# Fitting an antibody to the helical face of an ABM domain

A surface that mixes hydrocarbon with charge poses a double problem: a binder must cover the greasy patches without depriving nearby charged groups of water or a partner. Our target, an ABM domain-containing protein from Micromonosporaceae, presents such a surface, with leucines, valines and prolines lying among arginines and glutamates.

Target sequence: MLTLINEFTVTGDVDEFLAVLEDFNKYMSTQPGSGGYRLLRSTRRPGVFVELADWESAEAHQAAVRSEGFLPLVARLRPLVEKSVPDLYETLRVEETVAG

The binder is an antibody Fv, numbered sequentially along each chain.

Starting heavy and light chains: VH: QVQLQESGPGLVKPSETLSLTCTVSGGSISNGISYWGWIRQPPGKGLEWIGSIYYSGRAYYNPSLKSRVTISVDTSKNQFSLKMNSMTAADTAVYYCARERLRPIDNSLLSYTLAFDYWGQGTLVTVSS VL: QSALTQPPSVSGAPGQRVAISCTGSSASIGSGEGVHWYQQLPRTAPKLLIYGNSNRPSGVPDRFSGSQSGTSASLVITGLQPEDEADYFCQSYDKKLNAEVFGTGTKVTVL

Computed backbone of the complex, before any changes:
């Protein structure tokens, strides 16, 4: 399981950004190997958001971004945000709470 | 193969509005991975991006020109257009329309960029009385 | 005006190597937006030569190569030929200006 992390600094209308991102997330969620996502908003920096999206493998993510529906969503989103470079991360540690 | 052709007047009087149209052939303007841009080049000088438009009607402008520029799209005619108000002699230039195509930067497919891959031939617009 | 900086001219003999620099900022070339290069032959429209730092569109000879490091980019022409005599422009997006920005242009002369 890998996590794609993407930071958005919104330069356009935030409501439009959220609507476009919802379409983006709905599409990506239908792709094989998608493990779901979390969208976070910065508590200190207005207009800054982080998306964490899980993928079963790098190959699954590459297949999704090569699919016909992917690039049009990027094109719709791109003018609403400063450009950023997302990256895929592997999980090194997950800490569980030990029942006391 | 996509081709772009500018049309409009070659002479504009000072303070008047420039109106140019770009006709797209060999492909659809309703392309989900392309933007449609206007760029100008004063004689003997460099290139200046004016703005670009997505087929939905969402337009993006050079902030230095934004107050007097409007770009529009007519998908039924496969055309997009430029209006520039309050023309002065400094606006004399060759005006190009161009397709701005979304492309991956590398094989990681994590980053994307927009590049102007097809250009019209350009049309000279002279501002004089 | 926040143009990307290029040398005004470079020259070389046929068969030689020339390099054209393109200098921007952390907000432009340094932002990771990708640097593009255009060739403009006399009295013609620009033609895309390199996109996304180093990618050649179909039909562009491999003697043209691009690279980017930090806030600068470079176009290299090896095996220089007479038909390479043209103006060359770099271009990137500048996220501080929220604008596409072109370089000042470089005239390549083949001696």
């Amino acid at each position: 399981m890998l996590t794609l992390i993407n930071e958005f600094t919104v330069t356009g209308d935030v409501d439009e950004f959220l609507a476009v991102l919802e379409d983006f997330n709905k599409y990506m969620s239908t792709q094989p190997g998608s493990g779901g996502y979390r969208l976070l908003r910065s508590t200190r920096r207005p207009g800054v958001f982080v998306e964490l999206a899980d993928w079963e493998s790098a190959e699954a993510h590459q297949a999704a971004v090569r699919s016909e529906g992917f690039l049009p969503l990027v094109a719709r989103l791109r003018p609403l945000v400063e450009k950023s470079v997302p990256d895929l991360y592997e999980t090194l540690r997950v800490e569980e709470t030990v029942a006391g | 193969q996509v081709q772009l052709q500018e049309s409009g007047p070659g002479l504009v009087k000072p303070s008047e509005t420039l109106s140019l149209t770009c006709t797209v052939s060999g492909g659809s303007i309703s392309n989900g991975i392309s933007y449609w841009g206007w760029i100008r080049q004063p004689p003997g000088k460099g290139l200046e991006w004016i703005g670009s438009i997505y087929y939905s009607g969402r337009a993006y402008y050079n902030p230095s020109l934004k107050s007097r520029v409007t770009i529009s799209v007519d998908t039924s005619k496969n055309q997009f257009s430029l209006k520039m108000n309050s023309m002065t002699a400094a606006d004399t230039a060759v005006y190009y329309c161009a397709r701005e195509r979304l492309r991956p930067i590398d094989n990681s497919l994590l980053s994307y960029t927009l590049a102007f891959d097809y250009w019209g031939q350009g049309t000279l617009v002279t501002v004089s009385s | 005006q926040s143009a990307l900086t290029q040398p005004p001219s470079v020259s070389g003999a046929p068969g030689q190597r020339v390099a054209i620099s393109c200098t921007g900022s952390s907000a432009s070339i340094g932002s990771g937006e990708g640097v593009h290069w255009y060739q403009q032959l006399p009295r013609t429209a620009p033609k895309l030569l390199i996109y996304g730092n180093s990618n050649r569109p179909s039909g562009v000879p491999d003697r043209f190569s691009g690279s980017q490091s930090g806030t600068s980019a470079s176009l290299v022409i090896t095996g220089l030929q007479p038909e390479d005599e043209a103006d060359y422009f770099c271009q990137s997006y500048d996220k501080k200006l929220n604008a596409e920005v072109f370089g000042t242009g470089t005239k390549v002369t083949v001696l």

Structures and outcomes alike come from a model's prediction of the interface, and none has been confirmed by experiment. Each candidate is built on, and compared with, the baseline, meaning the best design so far.

## The heavy-chain tyrosines and the light-chain edge

The first candidate combines heavy Y35S and Y54M, and scores far below the starting design. Heavy Tyr35 rests against target Ala75 and hydrogen-bonds to its backbone, while heavy Tyr54 covers target Ala75 and Arg76. With both rings gone, the model cannot place the antibody reliably, so there are no new contacts to inspect.

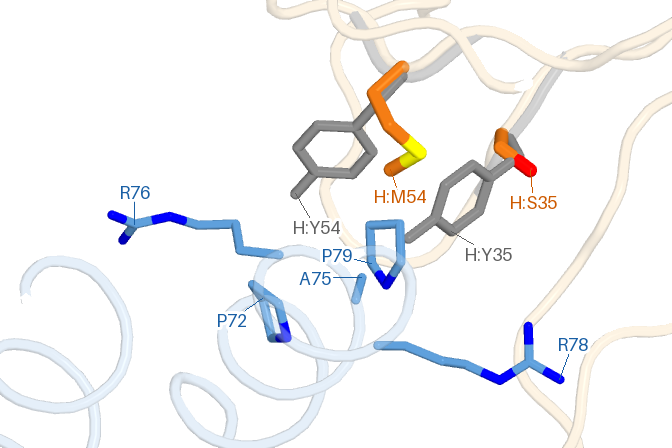
Heavy Y35S and Y54M are overlaid on the earlier pose near target Ala75 and Arg76, with old side chains gray, new ones orange and target residues blue. Each close-up shows one of several predicted models, with close polar atoms joined by dashes; a bond that most other predictions lack is treated as absent in the text.

With heavy Y35A alone, predicted affinity falls sharply. The pose is again uncertain, and this time one substitution is responsible. Alanine has neither the ring to cover target Ala75 nor a hydroxyl to reach its backbone, which suggests that tyrosine's reach and chemistry matter here.

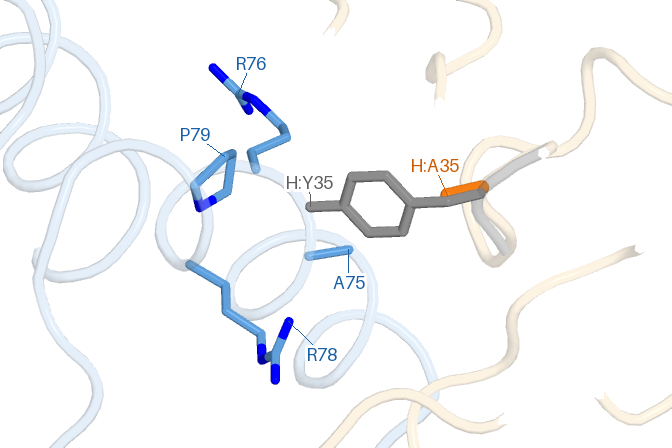
Heavy Y35A is overlaid on the earlier pose beside target Ala75, Arg76, Arg78 and Pro79.

Light E33D with light Y93K brings a large predicted gain. Light Glu33 formed salt bridges with target Arg78 and Lys83; the shorter aspartate keeps the first and hydrogen-bonds to the backbone of the second residue. Light Tyr93 only grazed target Lys83, whereas lysine hydrogen-bonds to the backbone of target Arg78 and Pro79, despite approaching the arginine's positive charge. These backbone bonds may help secure the edge of the site, though the pair shares the credit. Both substitutions enter the baseline.

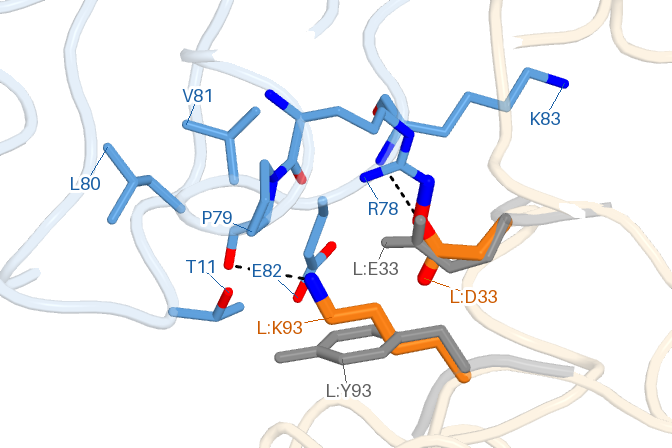
Light E33D and Y93K appear near target Arg78, Pro79 and Lys83, with the old binder overlaid on the new pose.

## The loops around the target helix

Heavy G32A, Y60R, S111L and T113H together make the antibody much less likely to bind, by the model. In the baseline, heavy Tyr60 hydrogen-bonds to target Glu16 and leans on target Pro79, while heavy Ser111 touches target Lys83 and bonds to the Ser84 backbone. Heavy Gly32 and Thr113 only skim the target. Crowding or lost hydrogen bonds could be responsible, but no dependable pose emerges to tell us.

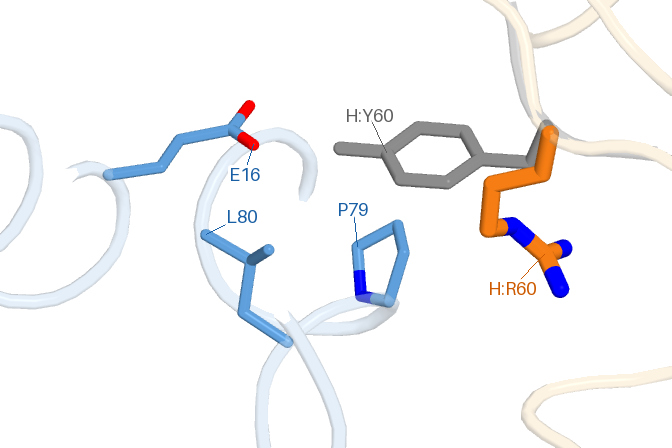
Heavy Y60R is overlaid on the earlier pose near target Glu16, Pro79 and Leu80.

Heavy I33V leaves predicted affinity essentially unchanged. Valine meets target Leu71 and Pro72 just as isoleucine does, so this nonpolar contact seems to tolerate one carbon fewer. The baseline keeps isoleucine.

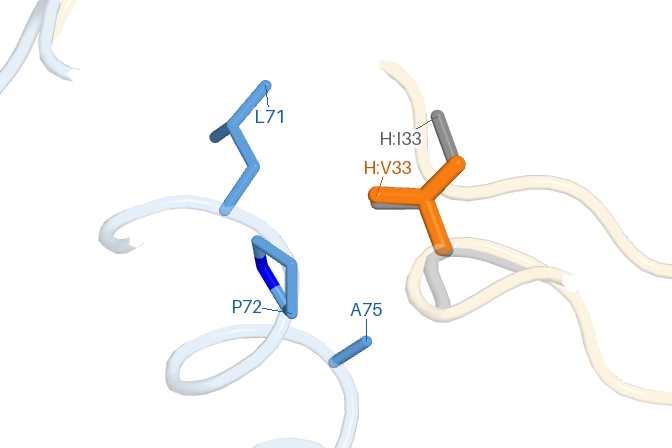
Heavy I33V is shown beside target Leu71, Pro72 and Ala75.

The next candidate carries heavy Y35V and S111E with light D33W and N98F, and the result is a large predicted loss. It removes the side chains of heavy Tyr35 and light Asp33, the partners of target Ala75 and Arg78. It also puts a charge at heavy 111 and a ring at light 98, previously a marginal contact. The pose is unresolved; losing the tyrosine might suffice, but the others could contribute.

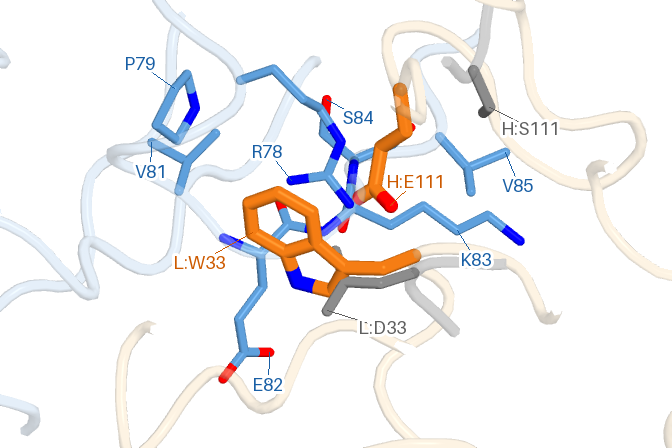
Light D33W and heavy S111E are overlaid on the earlier pose along target Arg78 to Val85.

Heavy Y54S plus T113I also scores far below the baseline. Serine is probably too small to replace the ring of heavy Tyr54 against target Arg76, while isoleucine adds bulk where heavy Thr113 brushes target Arg78. Without a trustworthy pose or separate tests, neither can be singled out.

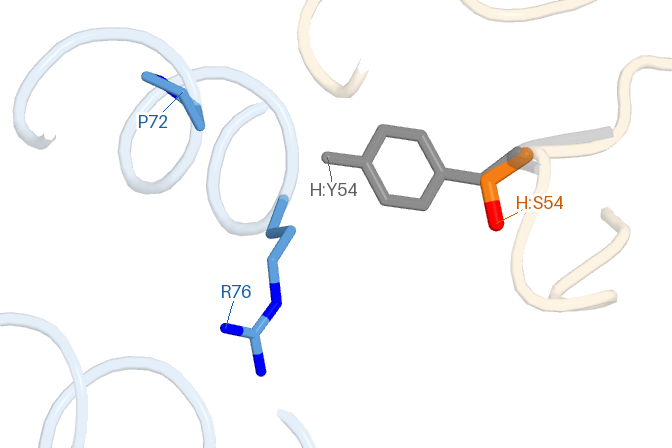
Heavy Y54S is overlaid on the earlier pose near target Pro72 and Arg76.

Predicted affinity falls with heavy R58K and light N98W. Lysine preserves the arginine's salt bridge to target Glu16, and tryptophan settles against target Thr11 and Gly12, which asparagine hardly reached. Elsewhere, heavy Ile105 loses target Lys83, and heavy Ser111 loses its bond to the target Ser84 backbone. Added contact at one spot evidently need not improve the whole, and the baseline stands.

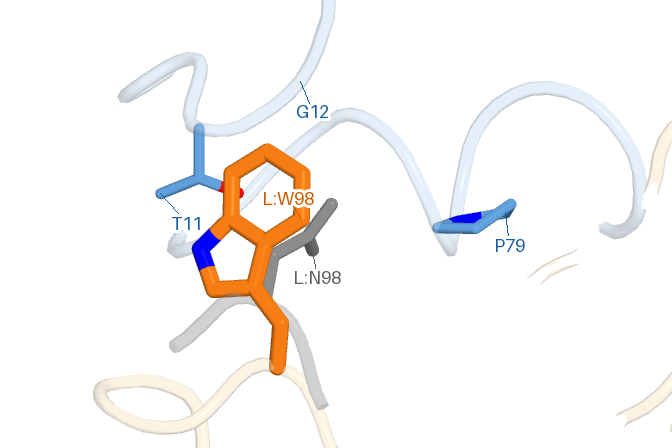
Light N98W is shown near target Thr11, Gly12 and Pro79.

## CDR-H3 and the surroundings of target Arg78

Heavy Y112N yields a predicted gain. Tyrosine lay against target Leu71 and Val74, with its backbone hydrogen-bonded to target Arg78. Asparagine gives up the nonpolar contacts but keeps that bond and adds another to the same arginine. Nearby, heavy Asn107 and Leu109 engage target Arg66, and heavy Leu110 reaches target Phe70. The benefit may therefore come from both the extra bond and a resettled loop. This becomes the baseline.

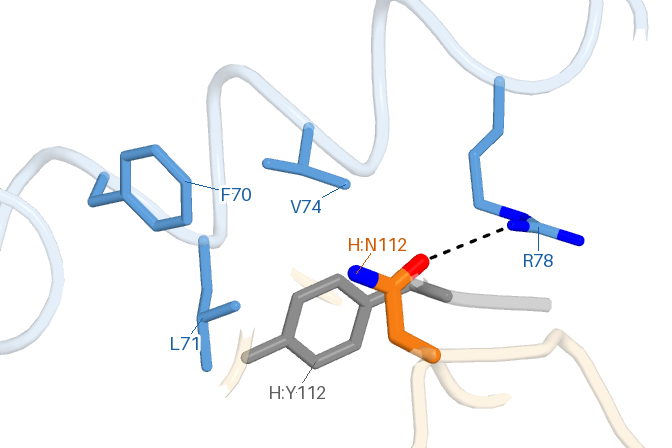
Heavy Y112N is shown among target Phe70, Leu71, Val74 and Arg78.

Light D33E, which restores the original glutamate, scores far below that baseline. Either acid forms a salt bridge with target Arg78, while heavy Leu102 gains contact with that arginine and heavy Tyr35 loses target Pro79. These small shifts do not readily explain so large a drop. Aspartate is preferred in this setting and stays.

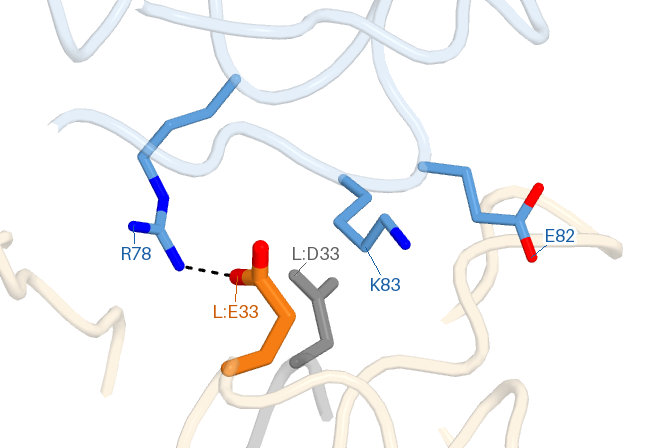
Light D33E is shown near target Arg78, Glu82 and Lys83.

Combining heavy Y35S, L109D and N112L with light D33Y lowers predicted affinity steeply. The model finds no convincing arrangement. Heavy Tyr35 is gone, two side chains that bond to target Arg78 are replaced, and an acid takes over from the leucine that lay against target Val65 and Arg66. Any of these could hurt.

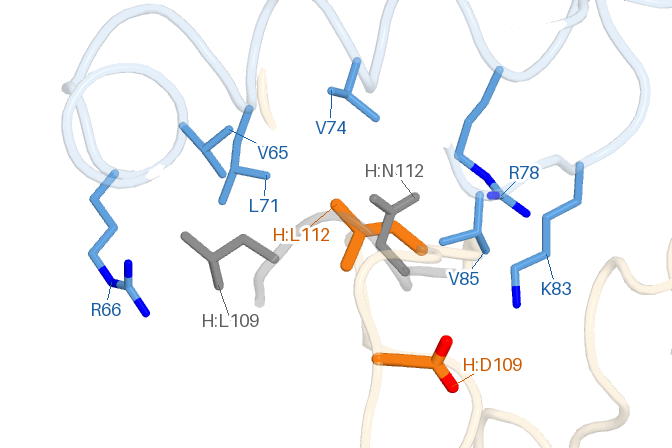
Heavy L109D and N112L are overlaid on the earlier pose near target Val65, Arg66, Leu71, Val74 and Arg78.

With heavy R101L, N107L, S108T and N112F, predicted affinity rises. Heavy Phe112 covers target Phe70, Leu71 and Val74, retaining the backbone bond to target Arg78 but giving up asparagine's additional one. Heavy Leu107 takes over target Val65 and Arg66 from heavy Leu109, and its backbone bond moves from target Arg66 to Gln62. Heavy 101 remains out of contact and heavy 108 marginal, while light Asn98 gains a bond to the target Pro79 backbone. Better burial of nonpolar surface is a plausible reason, though no substitution is isolated. All four are carried forward.

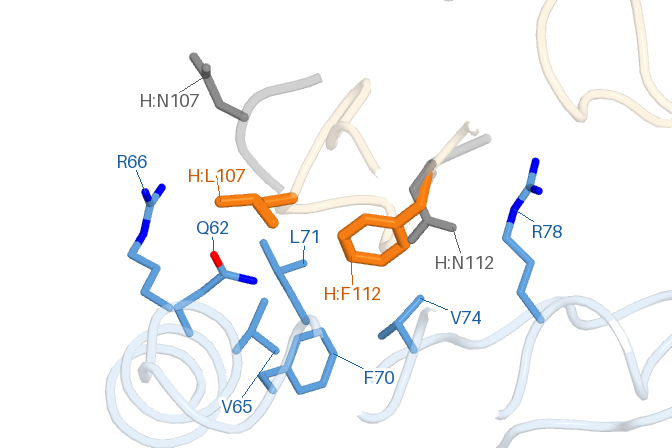
Heavy N112F and N107L are shown with target Gln62, Val65, Arg66, Phe70, Leu71, Val74 and Arg78.

## The rim of the interface

Light G32D scores level with the baseline. Glycine had no persistent contact, and aspartate merely brushes target Lys83 and Ser84. An acid near a lysine looks attractive, but no salt bridge forms, and the substitution is not kept.

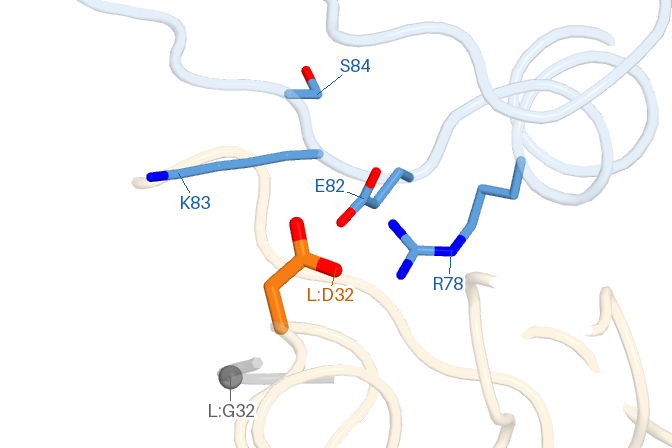
Light G32D is shown near target Arg78, Glu82, Lys83 and Ser84.

Heavy R103Y with light S28N makes no appreciable difference to predicted affinity. Neither position engages the target consistently before or after, which probably explains the tolerance. Heavy Leu110 picks up target Phe70, but the baseline is unchanged.

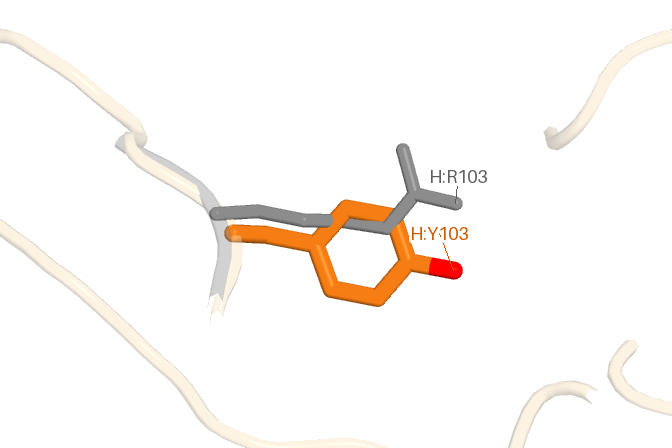
Heavy R103Y is shown with no target residue close enough to draw.

By the model, heavy N31D is about as likely to bind as the baseline. Neither the amide nor the acid finds a lasting partner on the target, so asparagine stays.

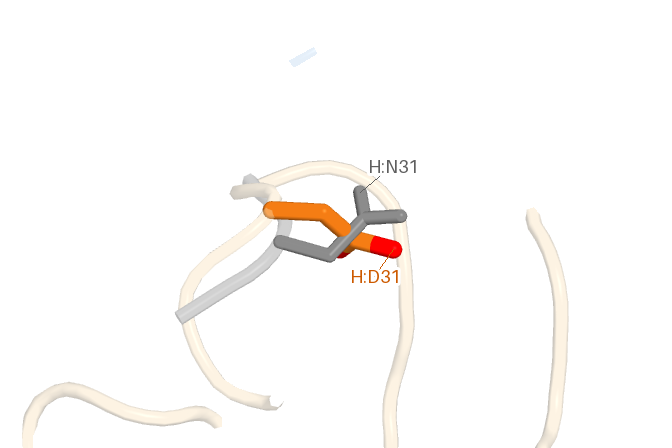
Heavy N31D is shown with no target residue within drawing range.

Light G32D and D33E together give neither a predicted gain nor a loss, and are not adopted. Light 32 stays clear of the target, and glutamate keeps the salt bridge to target Arg78. The earlier penalty for glutamate thus depends on context: the neighboring aspartate or the altered CDR-H3 might offset it.

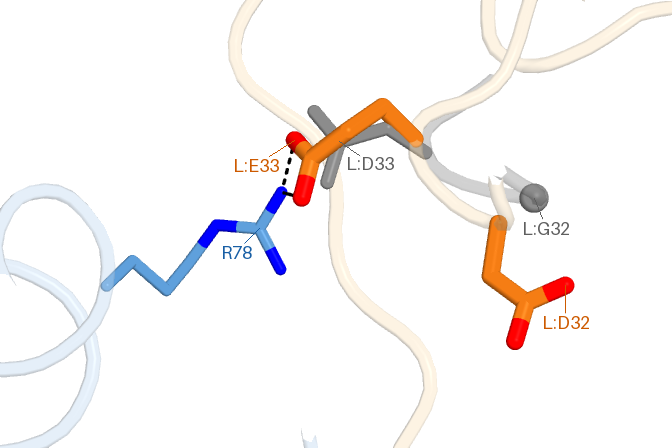
Light D33E and G32D are shown with target Arg78.

Heavy Y60R with light N98G produces a large predicted loss. Arginine scarcely reaches target Pro79, where tyrosine sat snugly, and glycine loses asparagine's bond to that proline's backbone. Heavy Leu107 also lets go of target Gln62 and Arg66. Weakening the hold on the proline from both chains is a plausible cause, though their shares are unknown.

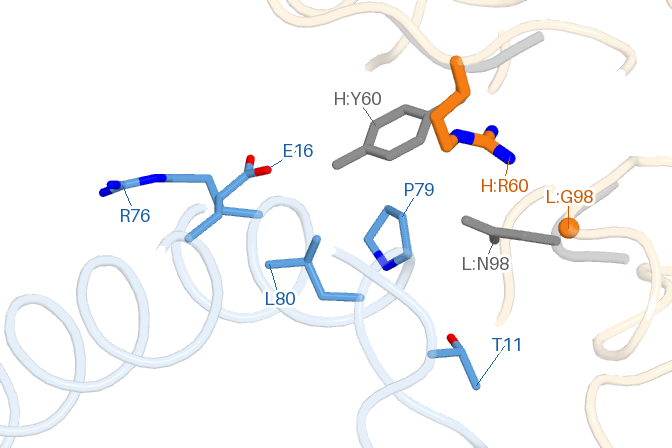
Heavy Y60R and light N98G are shown near target Thr11, Glu16, Arg76, Pro79 and Leu80.

## What the target asks of a binder

The best design carries heavy R101L, N107L, S108T and Y112F with light E33D and Y93K. It scores far above the start, and its interface is confidently predicted.

Final heavy and light chains: VH: QVQLQESGPGLVKPSETLSLTCTVSGGSISNGISYWGWIRQPPGKGLEWIGSIYYSGRAYYNPSLKSRVTISVDTSKNQFSLKMNSMTAADTAVYYCARELLRPIDLTLLSFTLAFDYWGQGTLVTVSS VL: QSALTQPPSVSGAPGQRVAISCTGSSASIGSGDGVHWYQQLPRTAPKLLIYGNSNRPSGVPDRFSGSQSGTSASLVITGLQPEDEADYFCQSKDKKLNAEVFGTGTKVTVL

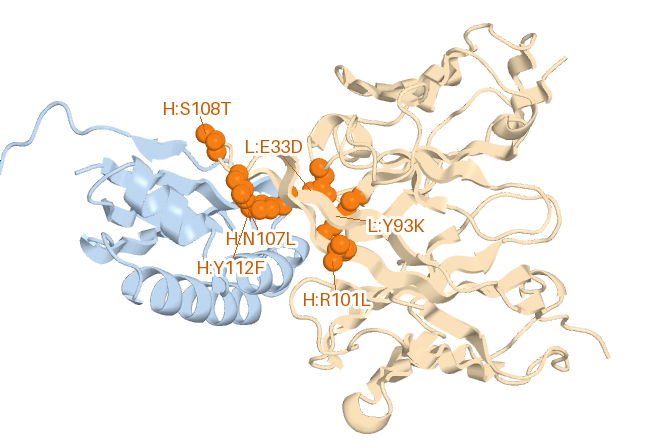
The final complex shows the target in pale blue, the binder in pale orange and side chains that differ from the start as orange spheres.

The predictions favor nonpolar cover along the target's helical face. Heavy Ile33, Leu102 and Phe112 surround target Leu71, while heavy Leu107 and Leu110 cover target Val65. There is some latitude: valine serves at heavy 33, and asparagine at heavy 112 offers a polar alternative that bonds to target Arg78.

They also favor tyrosine at heavy 35, against target Ala75 and its backbone. Tyrosines at heavy 54 and 60, against target Arg76 and Pro79, look worth keeping too, although they are only ever changed in combinations.

For the charged groups, the favored design sets heavy Arg58 opposite target Glu16 and an acid at light 33 opposite target Arg78, with aspartate the safer choice. Light Lys93 accompanies that aspartate, and light Asn98 bonds to the target Pro79 backbone.

The model argues against shrinking heavy Tyr35 and, less directly, against replacing the other two tyrosines or putting an aromatic in place of the light 33 acid. It offers little reward for the rim substitutions that find no firm partner on the target.